# Fitting a nanobody to an acetyltransferase-domain protein

A surface of strands and loops poses a mixed chemical problem. Its exposed backbone groups need hydrogen-bond partners when water is displaced, its nonpolar side chains need covering with complementary shapes, and its charges must be paired or left in solvent. Here a nanobody meets such a surface on an N-acetyltransferase domain-containing protein from Roseateles.

Target sequence: MGCAALTVRQSVDRARSLALIERAAAFEVTGGVTVNDLVNGCALFDVVDGEGRAVAAFALRVDQFEAGRQLSVTAAGGEGDNGATEAMAAWCERQAGEHIGARVLTCQTRRRGLVRRLERQGYRVTGYVLSKEI

Starting nanobody: QVQLVESGGGLVQAGGSLRLSCAASGYTFSNYAMGWFRQAPGKEREGVAAMSSNGLLPLYADSVKGRFTISRDKGKNTVYLQMDSLKPEDTATYYCAANNILTLDGSWDHWGQGTQVTVSS

Folding the sequences together gives this model.
Amino acid sequence: MGCAALTVRQSVDRARSLALIERAAAFEVTGGVTVNDLVNGCALFDVVDGEGRAVAAFALRVDQFEAGRQLSVTAAGGEGDNGATEAMAAWCERQAGEHIGARVLTCQTRRRGLVRRLERQGYRVTGYVLSKEI
Amino acid sequence: QVQLVESGGGLVQAGGSLRLSCAASGYTFSNYAMGWFRQAPGKEREGVAAMSSNGLLPLYADSVKGRFTISRDKGKNTVYLQMDSLKPEDTATYYCAANNILTLDGSWDHWGQGTQVTVSS
Repeated sequence: MGCAALTVRQSVDRARSLALIERAAAFEVTGGVTVNDLVNGCALFDVVDGEGRAVAAFALRVDQFEAGRQLSVTAAGGEGDNGATEAMAAWCERQAGEHIGARVLTCQTRRRGLVRRLERQGYRVTGYVLSKEI
Repeated sequence: QVQLVESGGGLVQAGGSLRLSCAASGYTFSNYAMGWFRQAPGKEREGVAAMSSNGLLPLYADSVKGRFTISRDKGKNTVYLQMDSLKPEDTATYYCAANNILTLDGSWDHWGQGTQVTVSS
């Protein structure tokens, strides 16, 4: 189904956006982190199809470090395999470069399939998160 | 004990400008997004513009992009809305709001009492 038909818009229905994110718990990497924890302090966006229906949603945060700005996708989720990852990535890259002036765009995931899809878009794995239950 | 106080509303001719201010008090809003919503008579309240807590990520409704600019003192509890090229359809009561999540959908936790903006033709 045509990836060119997917666009990104600001969330117009917070509850719907959060529900889409919650369906894919791929972005919490330690267990016990809720969607509300992941989106706290973030802006919400939807990936919409040609009929205006939200098929995926994601959360963004911008931070200023000494080396420059960082744009982070802190959570994302959706209703299936429809090109939403690629649409989100392209849109976020444009925002990072053209509008925010970010040095780097980051995300975290436990899903190897998502890692492979993002690597085809030029992302690199730059680290690992280690955890131990106490 | 959180209070949001808007100021700067008024009557202006189409094509003119106004600057709204909103100050938060009670306890620290350093971690909150702040933003502006508006409601015209007979219509639902709609998001206009919002800014992340650190002042780095603004959102705008499509209807105001290029005409309105939101800004925020760095980490302080004050947000501003510069409204340029005003149109009669911008006439509304404008509300300041604060929330943990940055959206324009109106599901925000804290609200001011509103300030009237009227744009005459």

All structures and effects described here come from computation, not from laboratory measurement. Residues are numbered sequentially along each chain, without an antibody numbering scheme.

At the start, the binder's CDR2 loop lays Leu56 and Leu57 against target Val62, and Leu59 against target Gln10, Ala43 and Phe45. CDR3 pairs its backbone with target Gly41, Cys42 and Leu44 and reaches across to Val12 and Arg14. Each variant is made from, and compared with, the best design so far, called the incumbent.

## Leu57→Phe and Leu104→Glu

With Leu57→Phe and Leu104→Glu, predicted affinity falls sharply. In the incumbent, Leu57 rests on target Val62, while Leu104 only grazes target Gln10 and Ser11. The variant cannot be placed reliably on the target, so contacts cannot show whether the ring or the charge is responsible. Neither is kept.

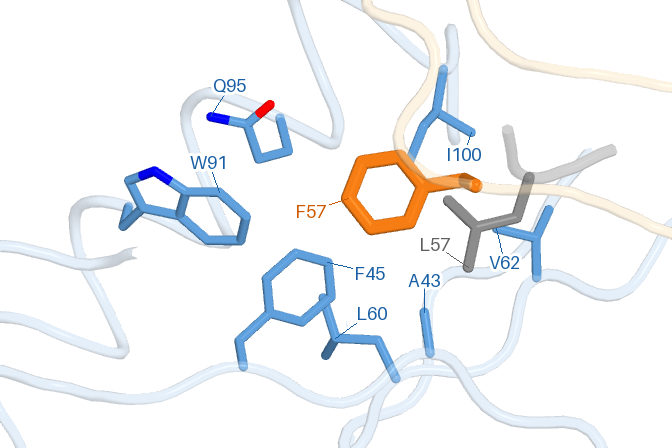
Leu57→Phe near target Phe45, Leu60 and Val62, with the old side chain gray, the new one orange and target residues blue. Dashes in these pictures mark polar contacts in a single prediction; a bond that most other predictions lack is treated as absent in the text.

## Asn100→Lys and Leu104→Asn

Predicted affinity rises when Asn100→Lys accompanies Leu104→Asn. Position 100 keeps its backbone hydrogen bond to target Gly41. Where leucine made glancing contact, Asn104 lies against target Gln10 and bonds backbone to backbone with Ser11. Binder Thr103 also meets Ser11, although Leu59 leaves target Ala43 and Tyr60 loses its backbone bond to target Gln10. Closer pairing of the loops may outweigh those losses, but neither substitution is tested alone. Both enter the incumbent.

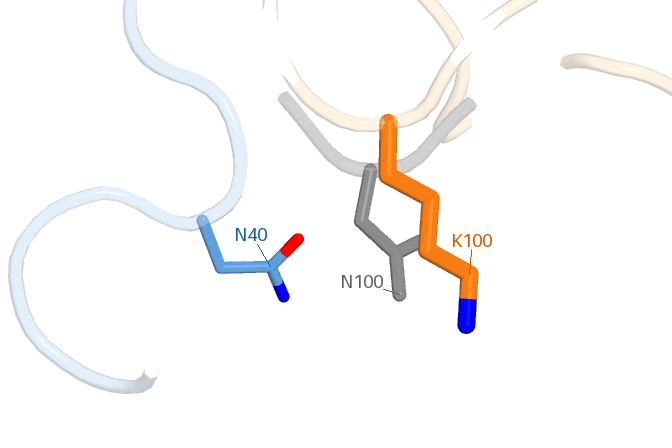
Asn100→Lys beside target Asn40.

## Asn99→Asp

Asn99→Asp raises predicted affinity and is carried forward. The neutral amide scarcely reaches target Arg14, whereas the similarly sized carboxylate forms a salt bridge with it. Binder Thr103 gains a hydrogen bond to the same arginine, and Ser107 now bonds to it through its side chain instead of its backbone. The added charge probably holds the arginine where these hydroxyl groups can engage it.

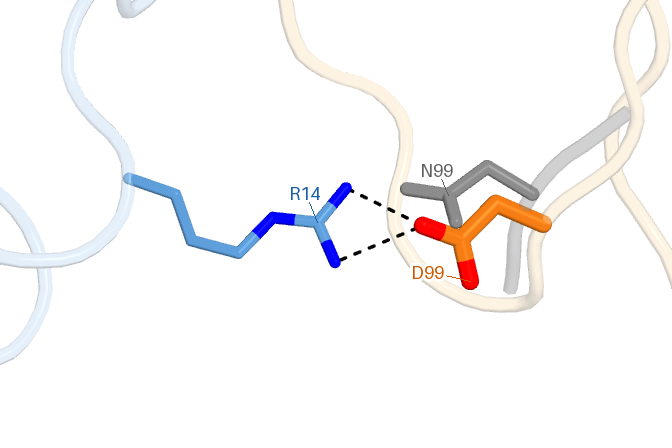
Asn99→Asp with target Arg14.

## Leu57→Lys and Asp105→Phe

Combining Leu57→Lys with Asp105→Phe brings a large fall in predicted affinity. The incumbent's Leu57 covers target Val62, and its Asp105 touches target Val12 while hydrogen-bonding to the backbone of Arg14. No dependable arrangement emerges for the variant. Lysine brings charge to a nonpolar contact and a phenyl ring cannot replace that hydrogen bond, so either could contribute. The incumbent stands.

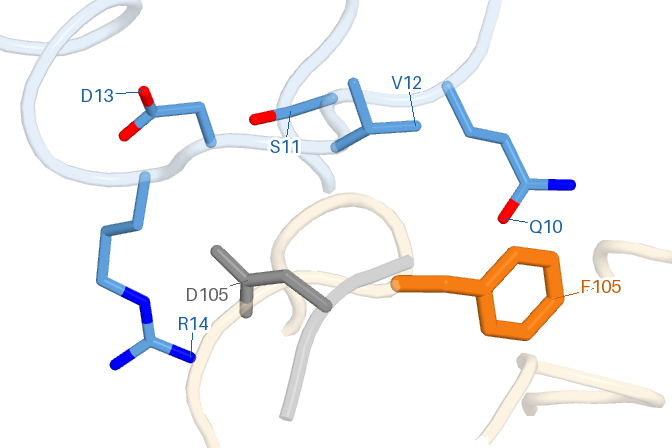
Asp105→Phe, overlaid on the incumbent's pose, near target Val12, Asp13 and Arg14.

## Asp105→His

On its own, Asp105→His lowers predicted affinity steeply and is discarded. Histidine merely brushes target Ser11 and Val12 and lacks aspartate's bond to the Arg14 backbone. Binder Thr103 and Ser107 lose their hydrogen bonds to that arginine too, although Ile101 gains contact with it. The small carboxylate thus appears to support a wider polar network.

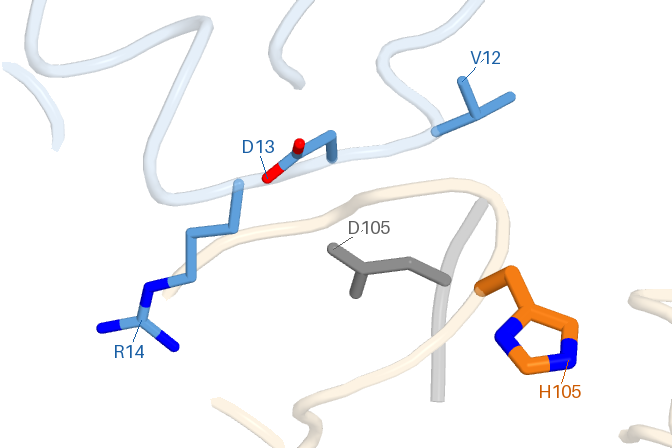
Asp105→His beside target Val12, Asp13 and Arg14.

## Asp99→Glu

Predicted affinity falls with Asp99→Glu. Glutamate preserves the salt bridge to target Arg14 and adds packing against it, but binder Ser107 loses its hydrogen bond to that residue. The extra methylene plausibly pairs the charges in a geometry less suited to their neighbors. Aspartate stays.

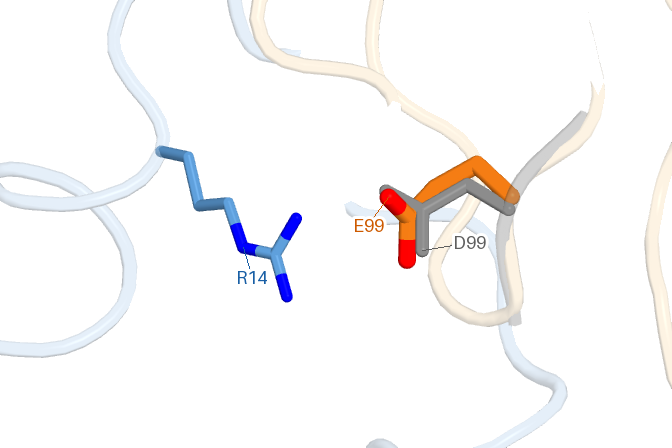
Asp99→Glu with target Arg14.

## Leu57→Ile

Leu57→Ile produces a steep fall in predicted affinity. Isoleucine still touches target Val62 and also reaches Arg61, so the contacts do not explain the loss. Branching closer to the backbone might disturb the shape of CDR2, but this is conjecture. The incumbent keeps leucine.

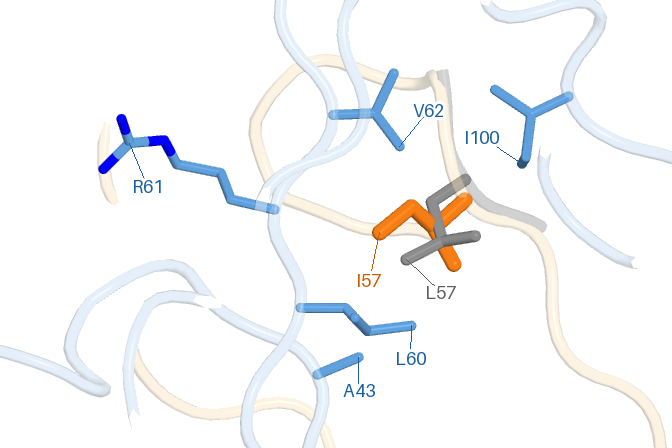
Leu57→Ile near target Leu60, Arg61 and Val62.

## Ile101→Glu and Leu102→Tyr

The variant bearing Ile101→Glu and Leu102→Tyr has far lower predicted affinity and is set aside. In the incumbent, Ile101 lies against target Val39 and Leu44, while Leu102 covers Ala43 and pairs with the backbone of Cys42 and Leu44. The variant's placement is too uncertain to assign contacts. Burying a carboxylate among nonpolar groups would be costly, and the tyrosine may also fit poorly.

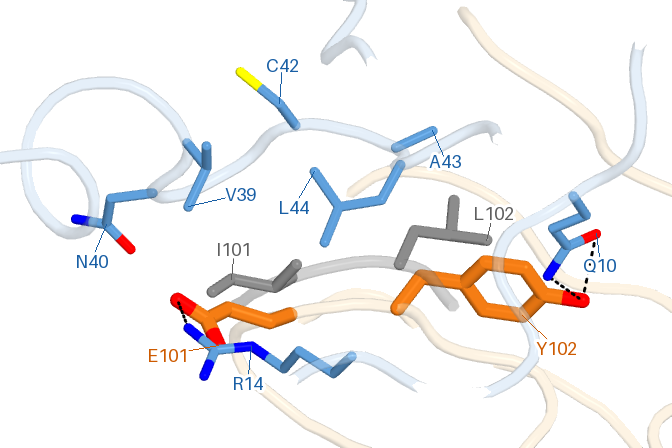
Ile101→Glu and Leu102→Tyr with target Val39, Cys42, Ala43 and Leu44.

## Asn54→Gly and Leu59→Ile

Together, Asn54→Gly and Leu59→Ile cut predicted affinity heavily. Glycine has no side chain to replace asparagine's hydrogen bond to the backbone of target Val62. Ile59 retains target Phe45 but gives up Gln10, and binder Leu57 comes away from Val62. CDR2 seems to loosen broadly, though the share of each substitution is unknown. Both are dropped.

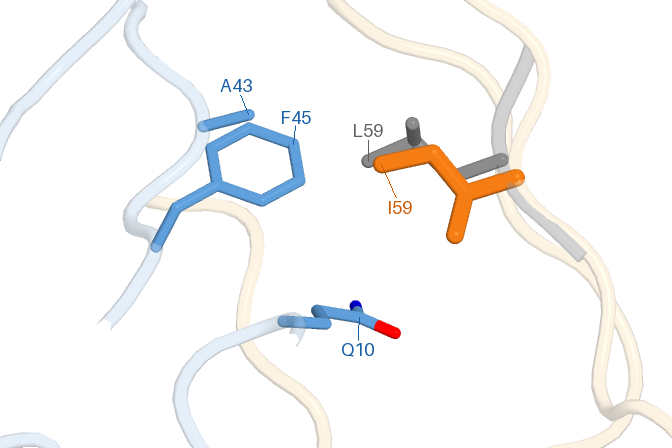
Leu59→Ile near target Gln10, Ala43 and Phe45.

## Leu102→Trp and Asp105→Arg

A large drop in predicted affinity follows Leu102→Trp with Asp105→Arg. Tryptophan keeps leucine's backbone bonds and its contact with target Ala43, adding packing against Cys42. Arg105 still touches target Val12 but loses the bond to the Arg14 backbone. Binder Thr103 and Ser107 also lose their bonds to Arg14, and Leu59 leaves target Gln10. The resemblance to the His105 variant suggests that removing aspartate matters, perhaps compounded by repulsion between arginines, although tryptophan may contribute. The incumbent is unchanged.

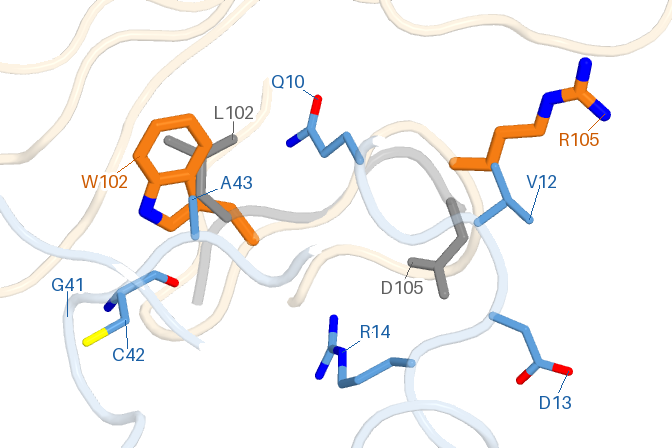
Leu102→Trp and Asp105→Arg with target Val12, Arg14, Cys42 and Ala43.

## Leu56→Lys and Leu57→Val

Predicted affinity falls far below the incumbent's with Leu56→Lys and Leu57→Val. The original Leu56 lies along target Val62, Asp63 and Gln64, with Leu57 also on Val62. The variant has no trustworthy bound geometry. Lysine might in principle pair with target Asp63, but adding charge and shortening its neighbor probably sacrifices nonpolar cover. Both leucines remain.

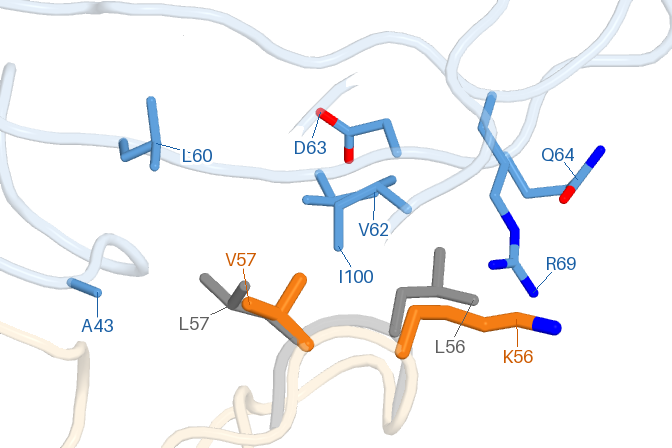
Leu56→Lys and Leu57→Val, overlaid on the incumbent's pose, near target Val62, Asp63 and Gln64.

## Asp99→Gln

Asp99→Gln sends predicted affinity sharply down and is not retained. A neutral amide cannot reproduce aspartate's salt bridge to target Arg14, and no reliable complex is obtained. Aspartate outperforms asparagine, and glutamate costs less than glutamine, which suggests that negative charge matters at either length, with the shorter side chain fitting better.

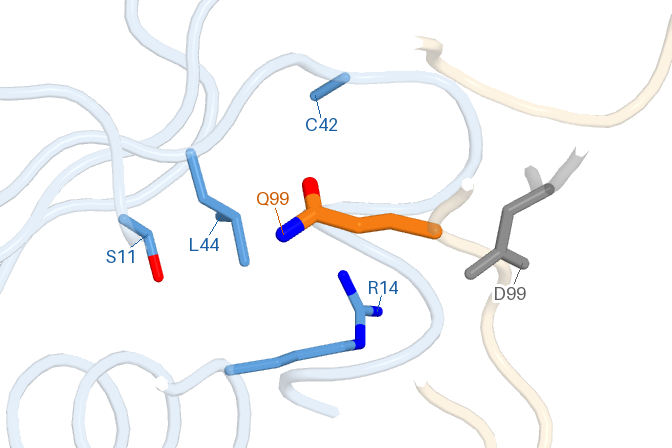
Asp99→Gln with target Ser11, Arg14, Cys42 and Leu44.

## Ser107→Glu and Trp108→Asn

Pairing Ser107→Glu with Trp108→Asn greatly reduces predicted affinity. Serine's hydrogen bond to target Arg14 gives way to a marginal contact, and position 108 only skims that arginine before and after. Binder Asp105 gains packing against it. Another nearby acid evidently does not guarantee a salt bridge, and the tryptophan may also support the binder's own loop. Neither substitution is adopted.

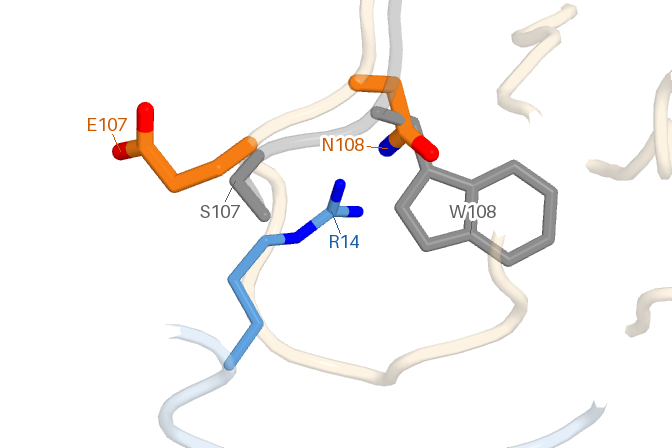
Ser107→Glu and Trp108→Asn beside target Arg14.

## Leu102→Asp and Thr103→Asp

With Leu102→Asp and Thr103→Asp, predicted affinity plunges. The incumbent's Leu102 sits on target Ala43 amid the backbone pairing, while Thr103 touches target Ser11, Arg14 and Leu44 and hydrogen-bonds to the arginine. The variant's position is unresolved. Stripping water from adjacent carboxylates on this partly nonpolar surface is a likely penalty. The incumbent holds.

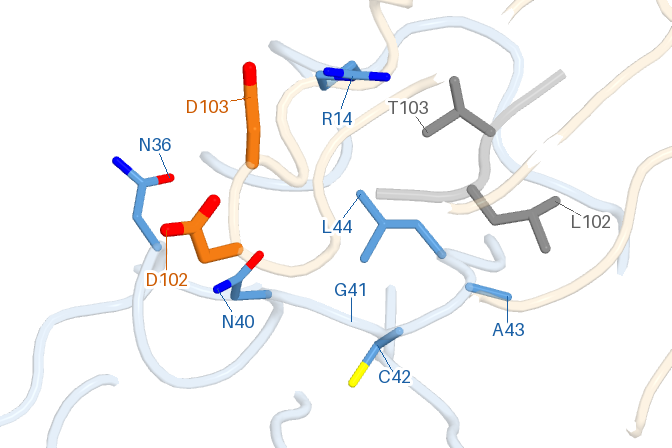
Leu102→Asp and Thr103→Asp, overlaid on the incumbent's pose, near target Arg14, Ala43 and Leu44.

## Leu59→His

Leu59→His causes a large fall in predicted affinity, so leucine is retained. Both side chains touch target Gln10 and Phe45, leaving the result unexplained by contacts alone. A polar imidazole may simply be a poorer partner for this patch than an aliphatic group.

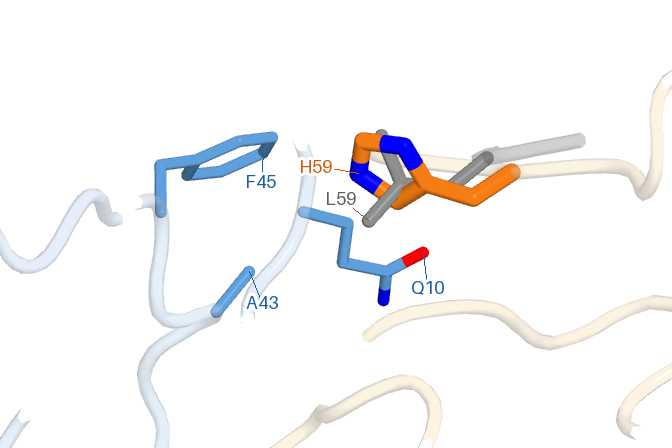
Leu59→His near target Gln10, Ala43 and Phe45.

## Ile101→Leu and Leu102→Ile

Predicted affinity rises with Ile101→Leu and Leu102→Ile, and the variant becomes the incumbent. Leu101 keeps target Val39 and Leu44 and extends to Arg14. Ile102 preserves the backbone bonds to target Cys42 and Leu44 and the contact with Ala43. Binder Asp105 now lies near the like charge of target Asp13, a possible cost. Exchanging the isomers probably refines the fit while keeping it nonpolar, but the gain belongs to the pair.

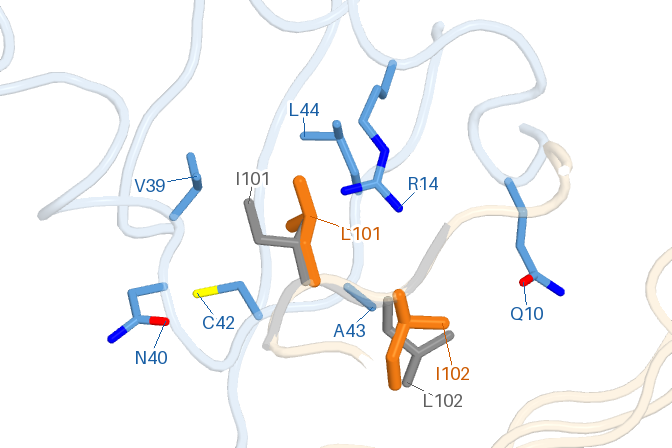
Ile101→Leu and Leu102→Ile with target Arg14, Val39, Ala43 and Leu44.

## The resulting design and what the site favors

The best design overall carries Asn99→Asp, Asn100→Lys, Ile101→Leu, Leu102→Ile and Leu104→Asn. Its interface is modelled with confidence, and its predicted affinity is far above that of the start.

Final nanobody: QVQLVESGGGLVQAGGSLRLSCAASGYTFSNYAMGWFRQAPGKEREGVAAMSSNGLLPLYADSVKGRFTISRDKGKNTVYLQMDSLKPEDTATYYCAADKLITNDGSWDHWGQGTQVTVSS

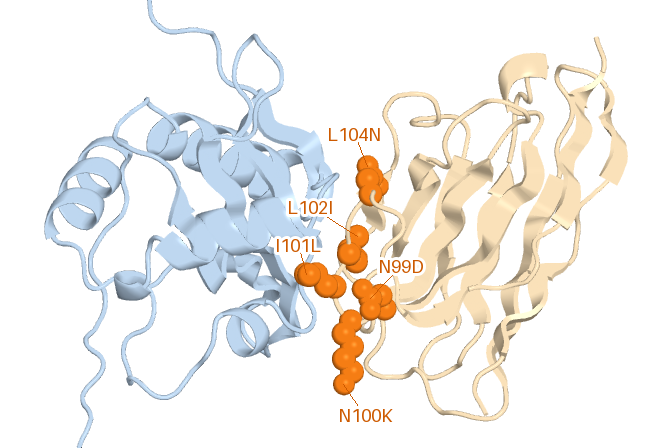
The whole final complex, with the target pale blue, the binder pale orange and side chains that differ from the start as orange spheres.

The predictions favor compact polar side chains around target Arg14. In the final design, binder Asp99 and Asp105 form salt bridges with it, while Thr103 and Ser107 supply hydrogen bonds. Alongside, binder positions 100, 102 and 104 pair with the target backbone. Lys100 and Asn104 are favored together, as are the aliphatic Leu101 and Ile102, which cover target Val39, Ala43 and Leu44.

In CDR2, the predictions favor keeping Asn54 for its bond to the target backbone, leucines at 56 and 57 over target Val62, and leucine at 59 against target Gln10 and Phe45. Single substitutions argue against a longer or neutral residue at 99, histidine at 59 or 105, and even isoleucine at 57. Paired substitutions suggest, less directly, avoiding charge at the packing positions 56, 57, 101 and 102.